Mutating a minibinder against leukemia inhibitory factor

The surface of leukemia inhibitory factor covered by this binder is made of helical segments and their neighbouring loops. Phenylalanine, valine and proline side chains provide nonpolar patches, with charged and polar residues around them. The binder is a 63-residue miniprotein with three helices.

Target sequence: MCHDVRPCKHHVFDQVRCLVSRLNMSASGLFETYLQSQGPPFTEKNLDVFCEPDHAFPPFVSRASEKKEIVINLYKIFVFFNASLDNITKDQEILHSDKEDLLRRLRNTTNNTGGLLANLTCLLCSEYKVDHVDVTYGNSSSTNNFEKKRQGCQILRKYKNVISHAAQALGHCHHKQT

Starting binder: MRRRRSFSLTGTSSTTSLLFALLNIDHIRRILSEAANWGPEDFPDAKRYLRDLLEEAERRRRR

This is the structural model for those sequences.
Amino acid sequence: MCHDVRPCKHHVFDQVRCLVSRLNMSASGLFETYLQSQGPPFTEKNLDVFCEPDHAFPPFVSRASEKKEIVINLYKIFVFFNASLDNITKDQEILHSDKEDLLRRLRNTTNNTGGLLANLTCLLCSEYKVDHVDVTYGNSSSTNNFEKKRQGCQILRKYKNVISHAAQALGHCHHKQT
Amino acid sequence: MRRRRSFSLTGTSSTTSLLFALLNIDHIRRILSEAANWGPEDFPDAKRYLRDLLEEAERRRRR
């Protein structure tokens, strides 16, 4: 976890708050674009049948009262999301190579999730002096196209929910240019 | 003495999807009847998924 960690950027916790806010603002659009791109049976009416998160996915606890605990909980789930989003993006590049808006949204979210994870790692290693956190890495790709689409739907639905609760827990990002 | 029955919901699908199916068996049957209208590449695997989900839900309801 803490091997080769660089010094934290200025106001790194506020940067986490603002990255989470940015990811939260784009999460619904990504999910809607994803569903539209897969097509039936992946529709709003069928989400509870096809896209409910797997119990094997790491839980997210949003009601921590201490900043350190919030950061630990975010780190645990975002290790999973970072790996899972990479796999989803690779699957979708094969399945939907011509859907430029979908692929752009996936790549942007994956990149921003990687940046968020780097800031969380810096907080844990350098500011909170936490050098180990037990984590579950994301799942590998499925073997058939339907399950690749369904796994992506499950993960992006959980991602949308988690990022919304994370934004609520961290509070509003204050932009200087308001 | 009270007997406790344990459920394992992890064998064929996510626990939440199976819980939904247990409460909505007729809805799952309607979705399955529409499966022929889905993309041909996904139809066999999607149908298998729904059929497995429905069979597990019906088995648990009837036992």

Every structure and every change in binding described here comes from computation, and none has been measured.

At the start, the binder's first helix lies along the target's Asp48, Val49, Glu52, Asp54 and His55. Its second helix meets Asn46, Val49 and Phe50, the following loop covers Pro40 and Pro41, and its third helix spans Val49, Phe50 and the region around Phe146. Each mutant is built from the running best and compared with it, and its mutations are kept only if it ranks higher. All mutations are in the binder.

The first mutant is Thr16→Arg/Ala46→Ile. Thr16, in the first helix, touches the target's Glu52, and Ala46, in the third, rests against the target's Phe146. Predicted binding is essentially unchanged, so the starting design stays. Arg16 forms a salt bridge with the target's Asp54 and Ile46 still meets Phe146, but the binder shifts and loses contacts elsewhere, which may cancel any gain.

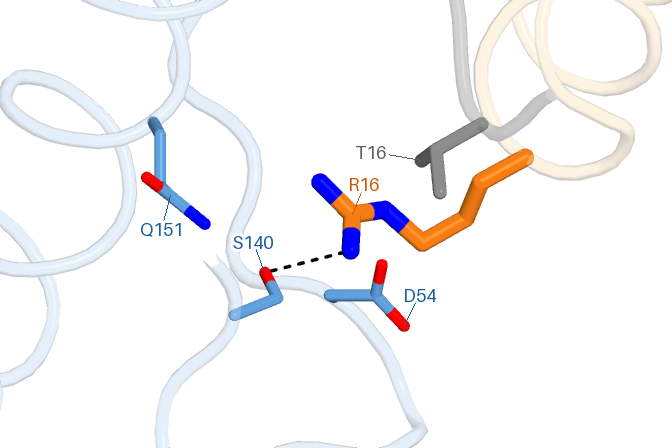
Thr16→Arg near the target's Asp54, with the old binder laid onto the new pose and the old side chain in gray, the new in orange and target residues in blue. Throughout, dashed lines are the polar contacts of just the one model drawn; the text follows the consensus of the predictions, so the two can differ.

Arg30→Glu/Trp38→Phe changes a second-helix arginine with no steady target contact and the loop tryptophan over the target's Pro40 and Pro41. Predicted affinity is higher, and this mutant becomes the running best. Glu30 forms a salt bridge with the target's Lys45, while the smaller Phe38 keeps contact with Pro41. Offering that lysine an opposite charge is a plausible benefit, though either mutation could be responsible.

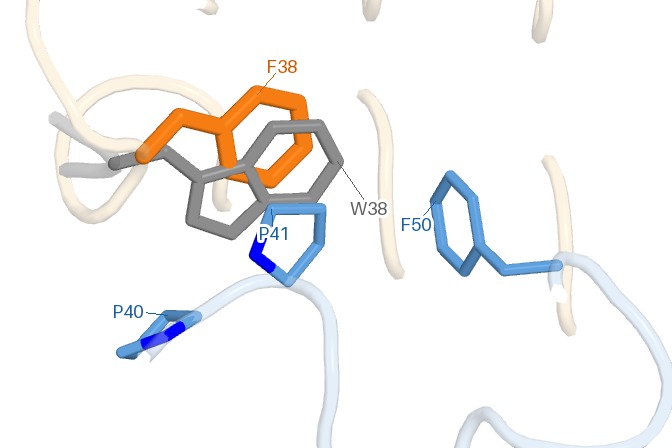
Trp38→Phe beside the target's Pro40, Pro41 and Phe50.

In the third helix, Asp45→His/Ala46→Trp replaces two residues that lie against the target's Phe146, with Asp45 also reaching its Asn144. The mutant ranks far lower. The binder can no longer be placed reliably, so its new contacts are unknown. One possibility is that tryptophan is too bulky for the space beside Phe146.

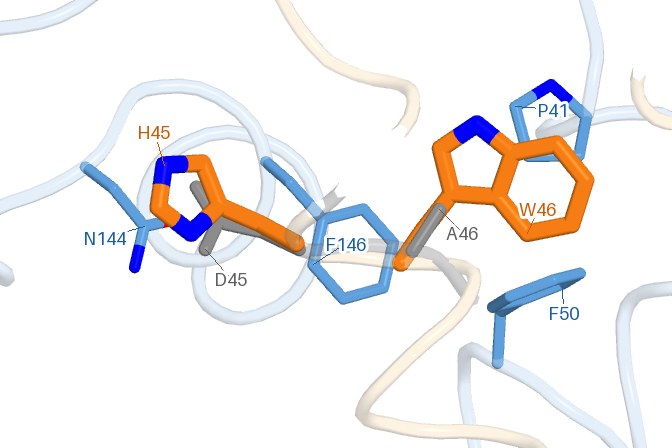
Asp45→His/Ala46→Trp with the target's Pro41, Phe50, Asn144 and Phe146.

Glu41→Lys/Asp42→Ser alters two third-helix acids that form salt bridges with the target's Lys149; Asp42 also leans on its Phe146. Predicted binding is greatly reduced. In a shifted pose, Lys41 only grazes the target's Asn145, and Ser42 touches Phe146 and hydrogen-bonds to Lys149. A neutral hydrogen bond probably cannot replace the lost charge pairing, especially with a new positive charge nearby.

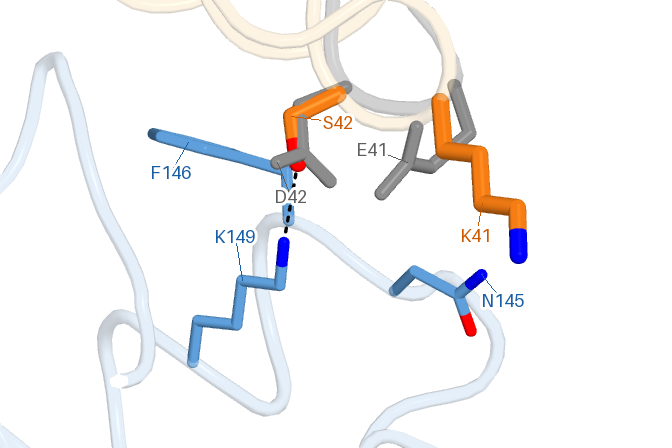
Glu41→Lys/Asp42→Ser opposite the target's Asn145, Phe146 and Lys149.

Next comes Ser6→Lys/Tyr49→Phe. Ser6, in the opening loop, has no lasting target contact. Tyr49, in the third helix, sits among the target's Phe50, Phe146 and Arg150 and hydrogen-bonds to Arg150 and the Val49 backbone. The pair is predicted to be tolerated, without a gain. Lys6 stays free and Phe49 keeps the ring contacts, while the binder moves and its Ser17 bonds to the Val49 backbone. The hydroxyl seems dispensable here, perhaps because Ser17 compensates.

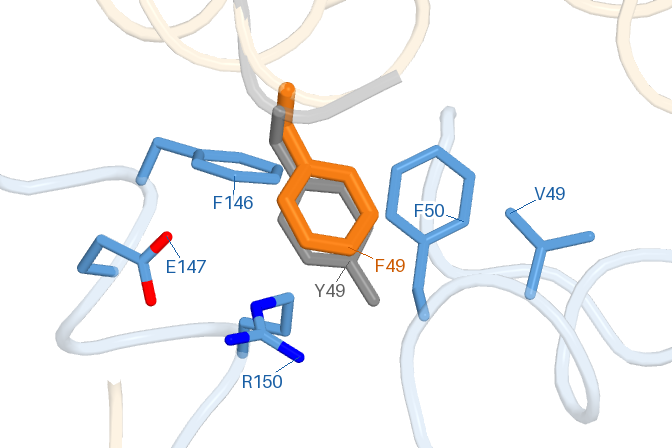
Tyr49→Phe among the target's Val49, Phe50, Phe146 and Arg150.

Phe20→Tyr/Tyr49→Arg changes the same tyrosine along with a first-helix phenylalanine that touches the target's Asp48. This combination is predicted to be severely damaging, and no dependable bound arrangement emerges. Arginine would remove the aromatic ring and bring a positive charge close to the target's Arg150, a likely problem, although Tyr20 may contribute.

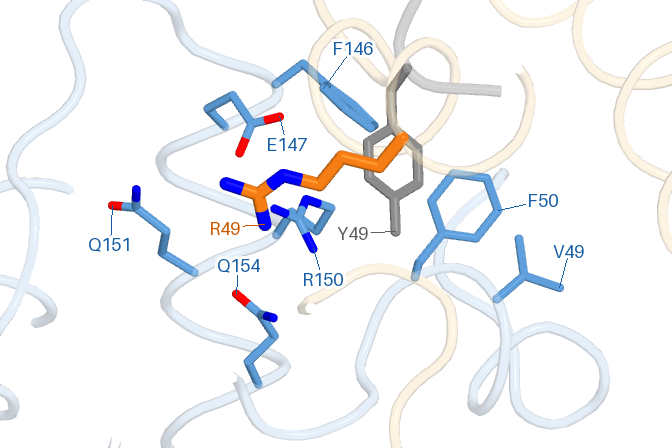
Tyr49→Arg laid onto the earlier design's pose, near the target's Phe50, Phe146 and Arg150.

With Glu41→Ala/Leu50→Met, the residues replaced are an acid paired with the target's Lys149 and a third-helix leucine against its Phe50. The modelled interaction gets weaker. Ala41 makes no steady contact, Met50 still meets Phe50, and a shift brings the binder's Phe20 onto the target's Glu52. The lost salt bridge is a reasonable suspect, since the Lys41 mutant lacks it too, but methionine may also fit less well.

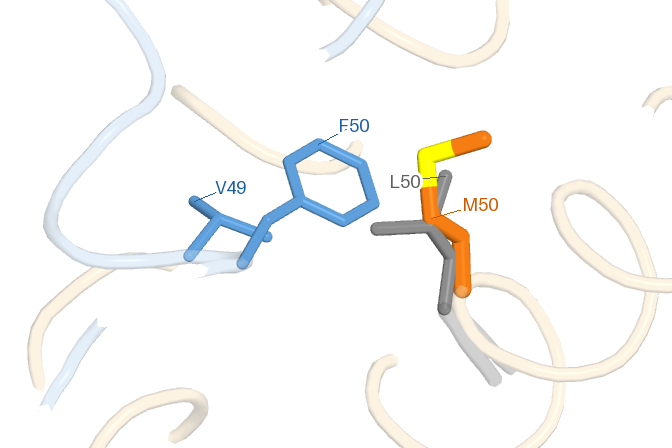
Leu50→Met next to the target's Val49 and Phe50.

Phe7→Lys/Asp45→Trp involves a loop residue without a regular target partner and the aspartate lying against the target's Asn144 and Phe146. It ranks about level with the running best. The pose adjusts, Lys7 finds no partner, and Trp45 touches the same residues as the aspartate. Position 45 apparently needs neither a negative charge nor a small side chain.

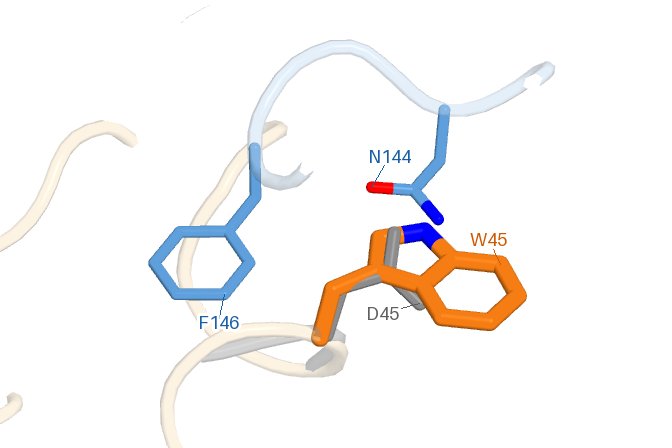
Asp45→Trp alongside the target's Asn144 and Phe146.

Leu50→Gly/Leu53→Val shortens two third-helix side chains, the first resting on the target's Phe50 and the second just brushing its Val49. Predicted affinity is much lower. Gly50 and Val53 make only faint contact with those residues. As the binder shifts, its Phe38 reaches Phe50, but its Ile31 leaves that ring and its Tyr49 loses the hydrogen bond to the Val49 backbone. Glycine probably leaves a gap in the nonpolar contact and may also destabilize the helix.

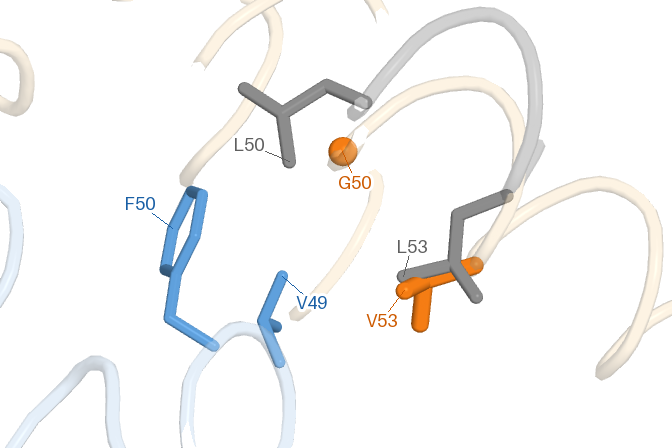
Leu50→Gly/Leu53→Val facing the target's Val49 and Phe50.

In the opening loop, Ser6→Ala/Phe7→Tyr replaces two residues that do not consistently touch the target. There is no appreciable change in predicted binding. In the new pose Ala6 skims the target's Gly138 and Asn139, and Tyr7 lies against its Ala56. Such peripheral contacts, from a loop that may be mobile, appear to add little.

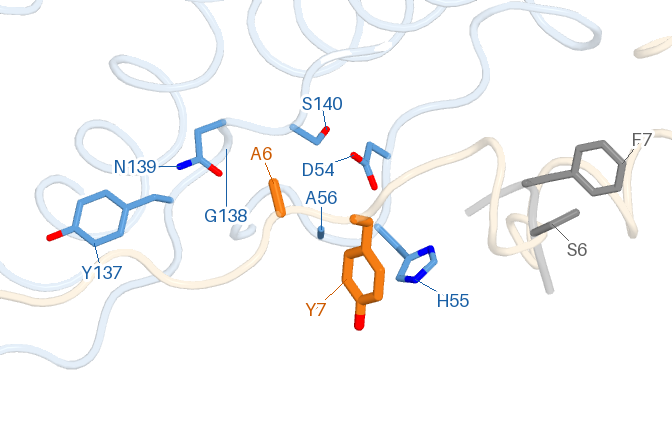
Ser6→Ala/Phe7→Tyr near the target's Ala56, Gly138 and Asn139, with the old binder laid onto the new pose.

Ser6→Tyr/Tyr49→Asp changes the free loop serine and the tyrosine nestled among the target's Phe50, Phe146 and Arg150. The mutant ranks far below the running best, and its placement on the target is too uncertain to assign contacts. Since position 6 accepts lysine and alanine, Asp49 is the likelier cause. Taken with the phenylalanine and arginine variants, this suggests that position 49 needs a ring more than either charge.

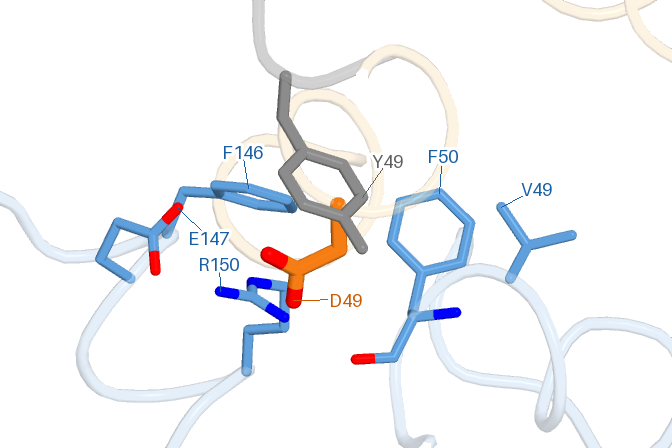
Tyr49→Asp laid onto the earlier design's pose, with the target's Val49, Phe50, Phe146 and Arg150.

Ile31→Met/Phe38→Tyr acts on a second-helix isoleucine touching the target's Asn46, Val49 and Phe50, and on the loop ring over its Pro41. Predicted binding is reduced. The pose moves, yet Met31 keeps the same partners and Tyr38 touches both Pro40 and Pro41. These contacts do not explain the decline.

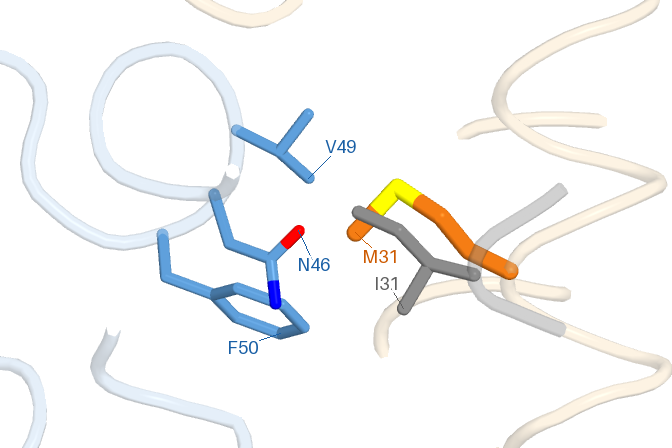
Ile31→Met against the target's Asn46, Val49 and Phe50.

In Glu34→Arg/Ala46→Glu, the original second-helix glutamate forms a salt bridge with the target's Lys45, and the alanine touches its Phe146. The modelled interaction becomes much weaker. Arg34 has no steady partner, while Glu46 meets the target's Asn145 and Phe146 and pairs with its Lys149. The binder resettles, gaining some first-helix contacts but losing others, including those of Ile31 with the target's Val49 and Asp42 with its Phe146. The new salt bridge seemingly cannot offset this rearrangement and the charge reversal near Lys45.

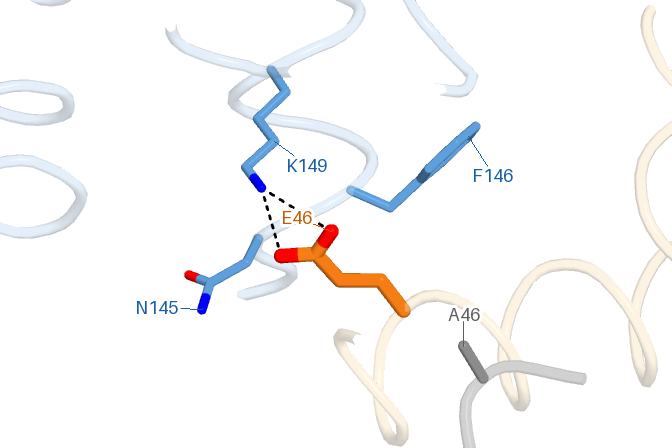
Ala46→Glu by the target's Asn145, Phe146 and Lys149, with the old binder laid onto the new pose.

Ser8→Pro/Ala46→Gly changes that alanine on the target's Phe146 again, together with a loop serine lacking stable contact. Predicted affinity stays about the same. The pose shifts, Pro8 remains unengaged, and Gly46 hardly reaches Phe146, so the alanine's methyl group probably contributes little.

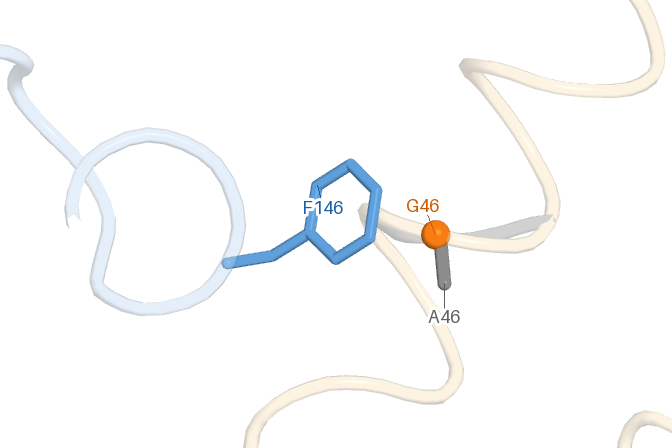
Ala46→Gly beside the target's Phe146.

Ser6→Ala/Glu30→Gln replaces the free serine at position 6 and neutralizes a glutamate paired with the target's Lys45. The mutations are predicted to be tolerated, and the running best keeps Glu30. Neither new residue holds a contact in the shifted pose. This salt bridge thus looks dispensable, perhaps because the binder's Glu34 also pairs with Lys45, which cautions against crediting the earlier gain to Glu30 alone.

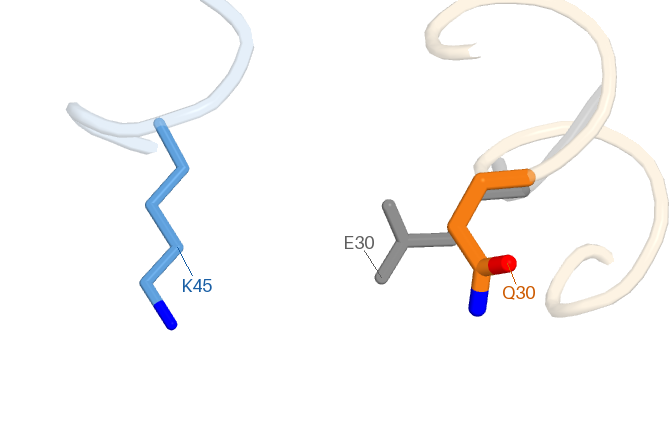
Glu30→Gln near the target's Lys45.

Thr15→Arg/Leu22→Arg changes two first-helix residues, neither of which steadily touches the target in the running best. Predicted binding is improved, and both mutations are carried forward. Arg15 lies against the target's His55 and Arg22 forms a salt bridge with its Glu52. The binder shifts, bringing its Leu19 onto Glu52 and taking its Phe20 off the target's Asp48. Long, positive side chains plausibly suit this acidic stretch, though their separate effects are unknown.

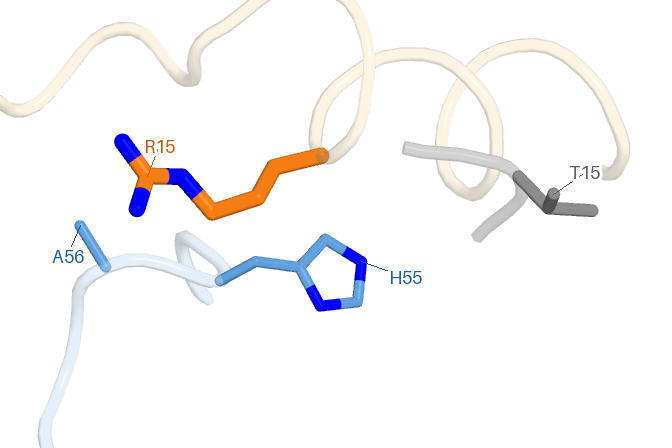
Thr15→Arg beside the target's His55 and Ala56, with the old binder laid onto the new pose.

Leu19→Trp/Pro44→Glu replaces the first-helix leucine now touching the target's Glu52 and a third-helix proline with no regular target contact. The pair is predicted to be advantageous and is kept. Trp19 retains the Glu52 contact and hydrogen-bonds to the backbone of the target's Asp48, which a leucine side chain cannot do. In the adjusted pose, the binder's Gly39 and the target's Pro40 form a hydrogen bond between their backbones. Glu44 has no steady target partner, but removing proline may stabilize the helix, so either mutation could help.

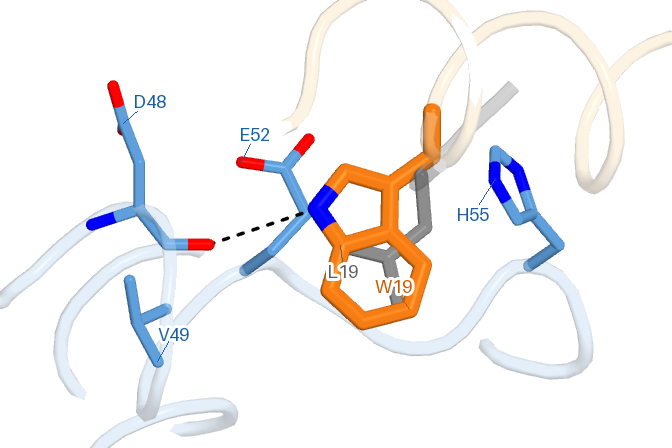
Leu19→Trp with the target's Asp48, Val49, Glu52 and His55.

The best design overall carries Thr15→Arg/Leu19→Trp/Leu22→Arg/Arg30→Glu/Trp38→Phe/Pro44→Glu. It ranks far higher than the start, and its interface is predicted with confidence.

Final binder: MRRRRSFSLTGTSSRTSLWFARLNIDHIREILSEAANFGPEDFEDAKRYLRDLLEEAERRRRR

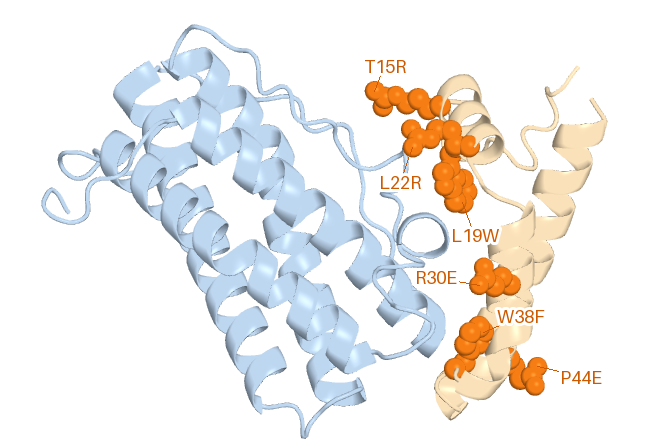
The whole final complex, with the target in pale blue, the binder in pale orange and side chains that differ from the start as orange spheres.

The predictions favor a binder that covers the target's Val49, Phe50 and Phe146 with nonpolar side chains: an aromatic ring at position 49, either tyrosine or phenylalanine, supported by Leu50 and Ile31. Nearby, the binder's Phe38 covers the target's Pro41. Around this centre, they favor acids at binder positions 34, 41 and 42, facing the target's Lys45 and the region of Asn145 and Lys149, while the acid at 30 appears optional. On the first helix, they favor Arg15 against the target's His55 and Trp19 against its Glu52 and Asp48 backbone. Arg22 comes with Arg15, although its salt bridge is not a steady feature of the final interface.

Binder positions 6 to 8 accept changes without predicted benefit, as does position 45 with tryptophan and position 46 with glycine or isoleucine. Because the mutations come in pairs, what to avoid is an inference: a charged residue at 49, glycine at 50, tryptophan or glutamate at 46, and the loss or reversal of the negative charges at 34, 41 and 42.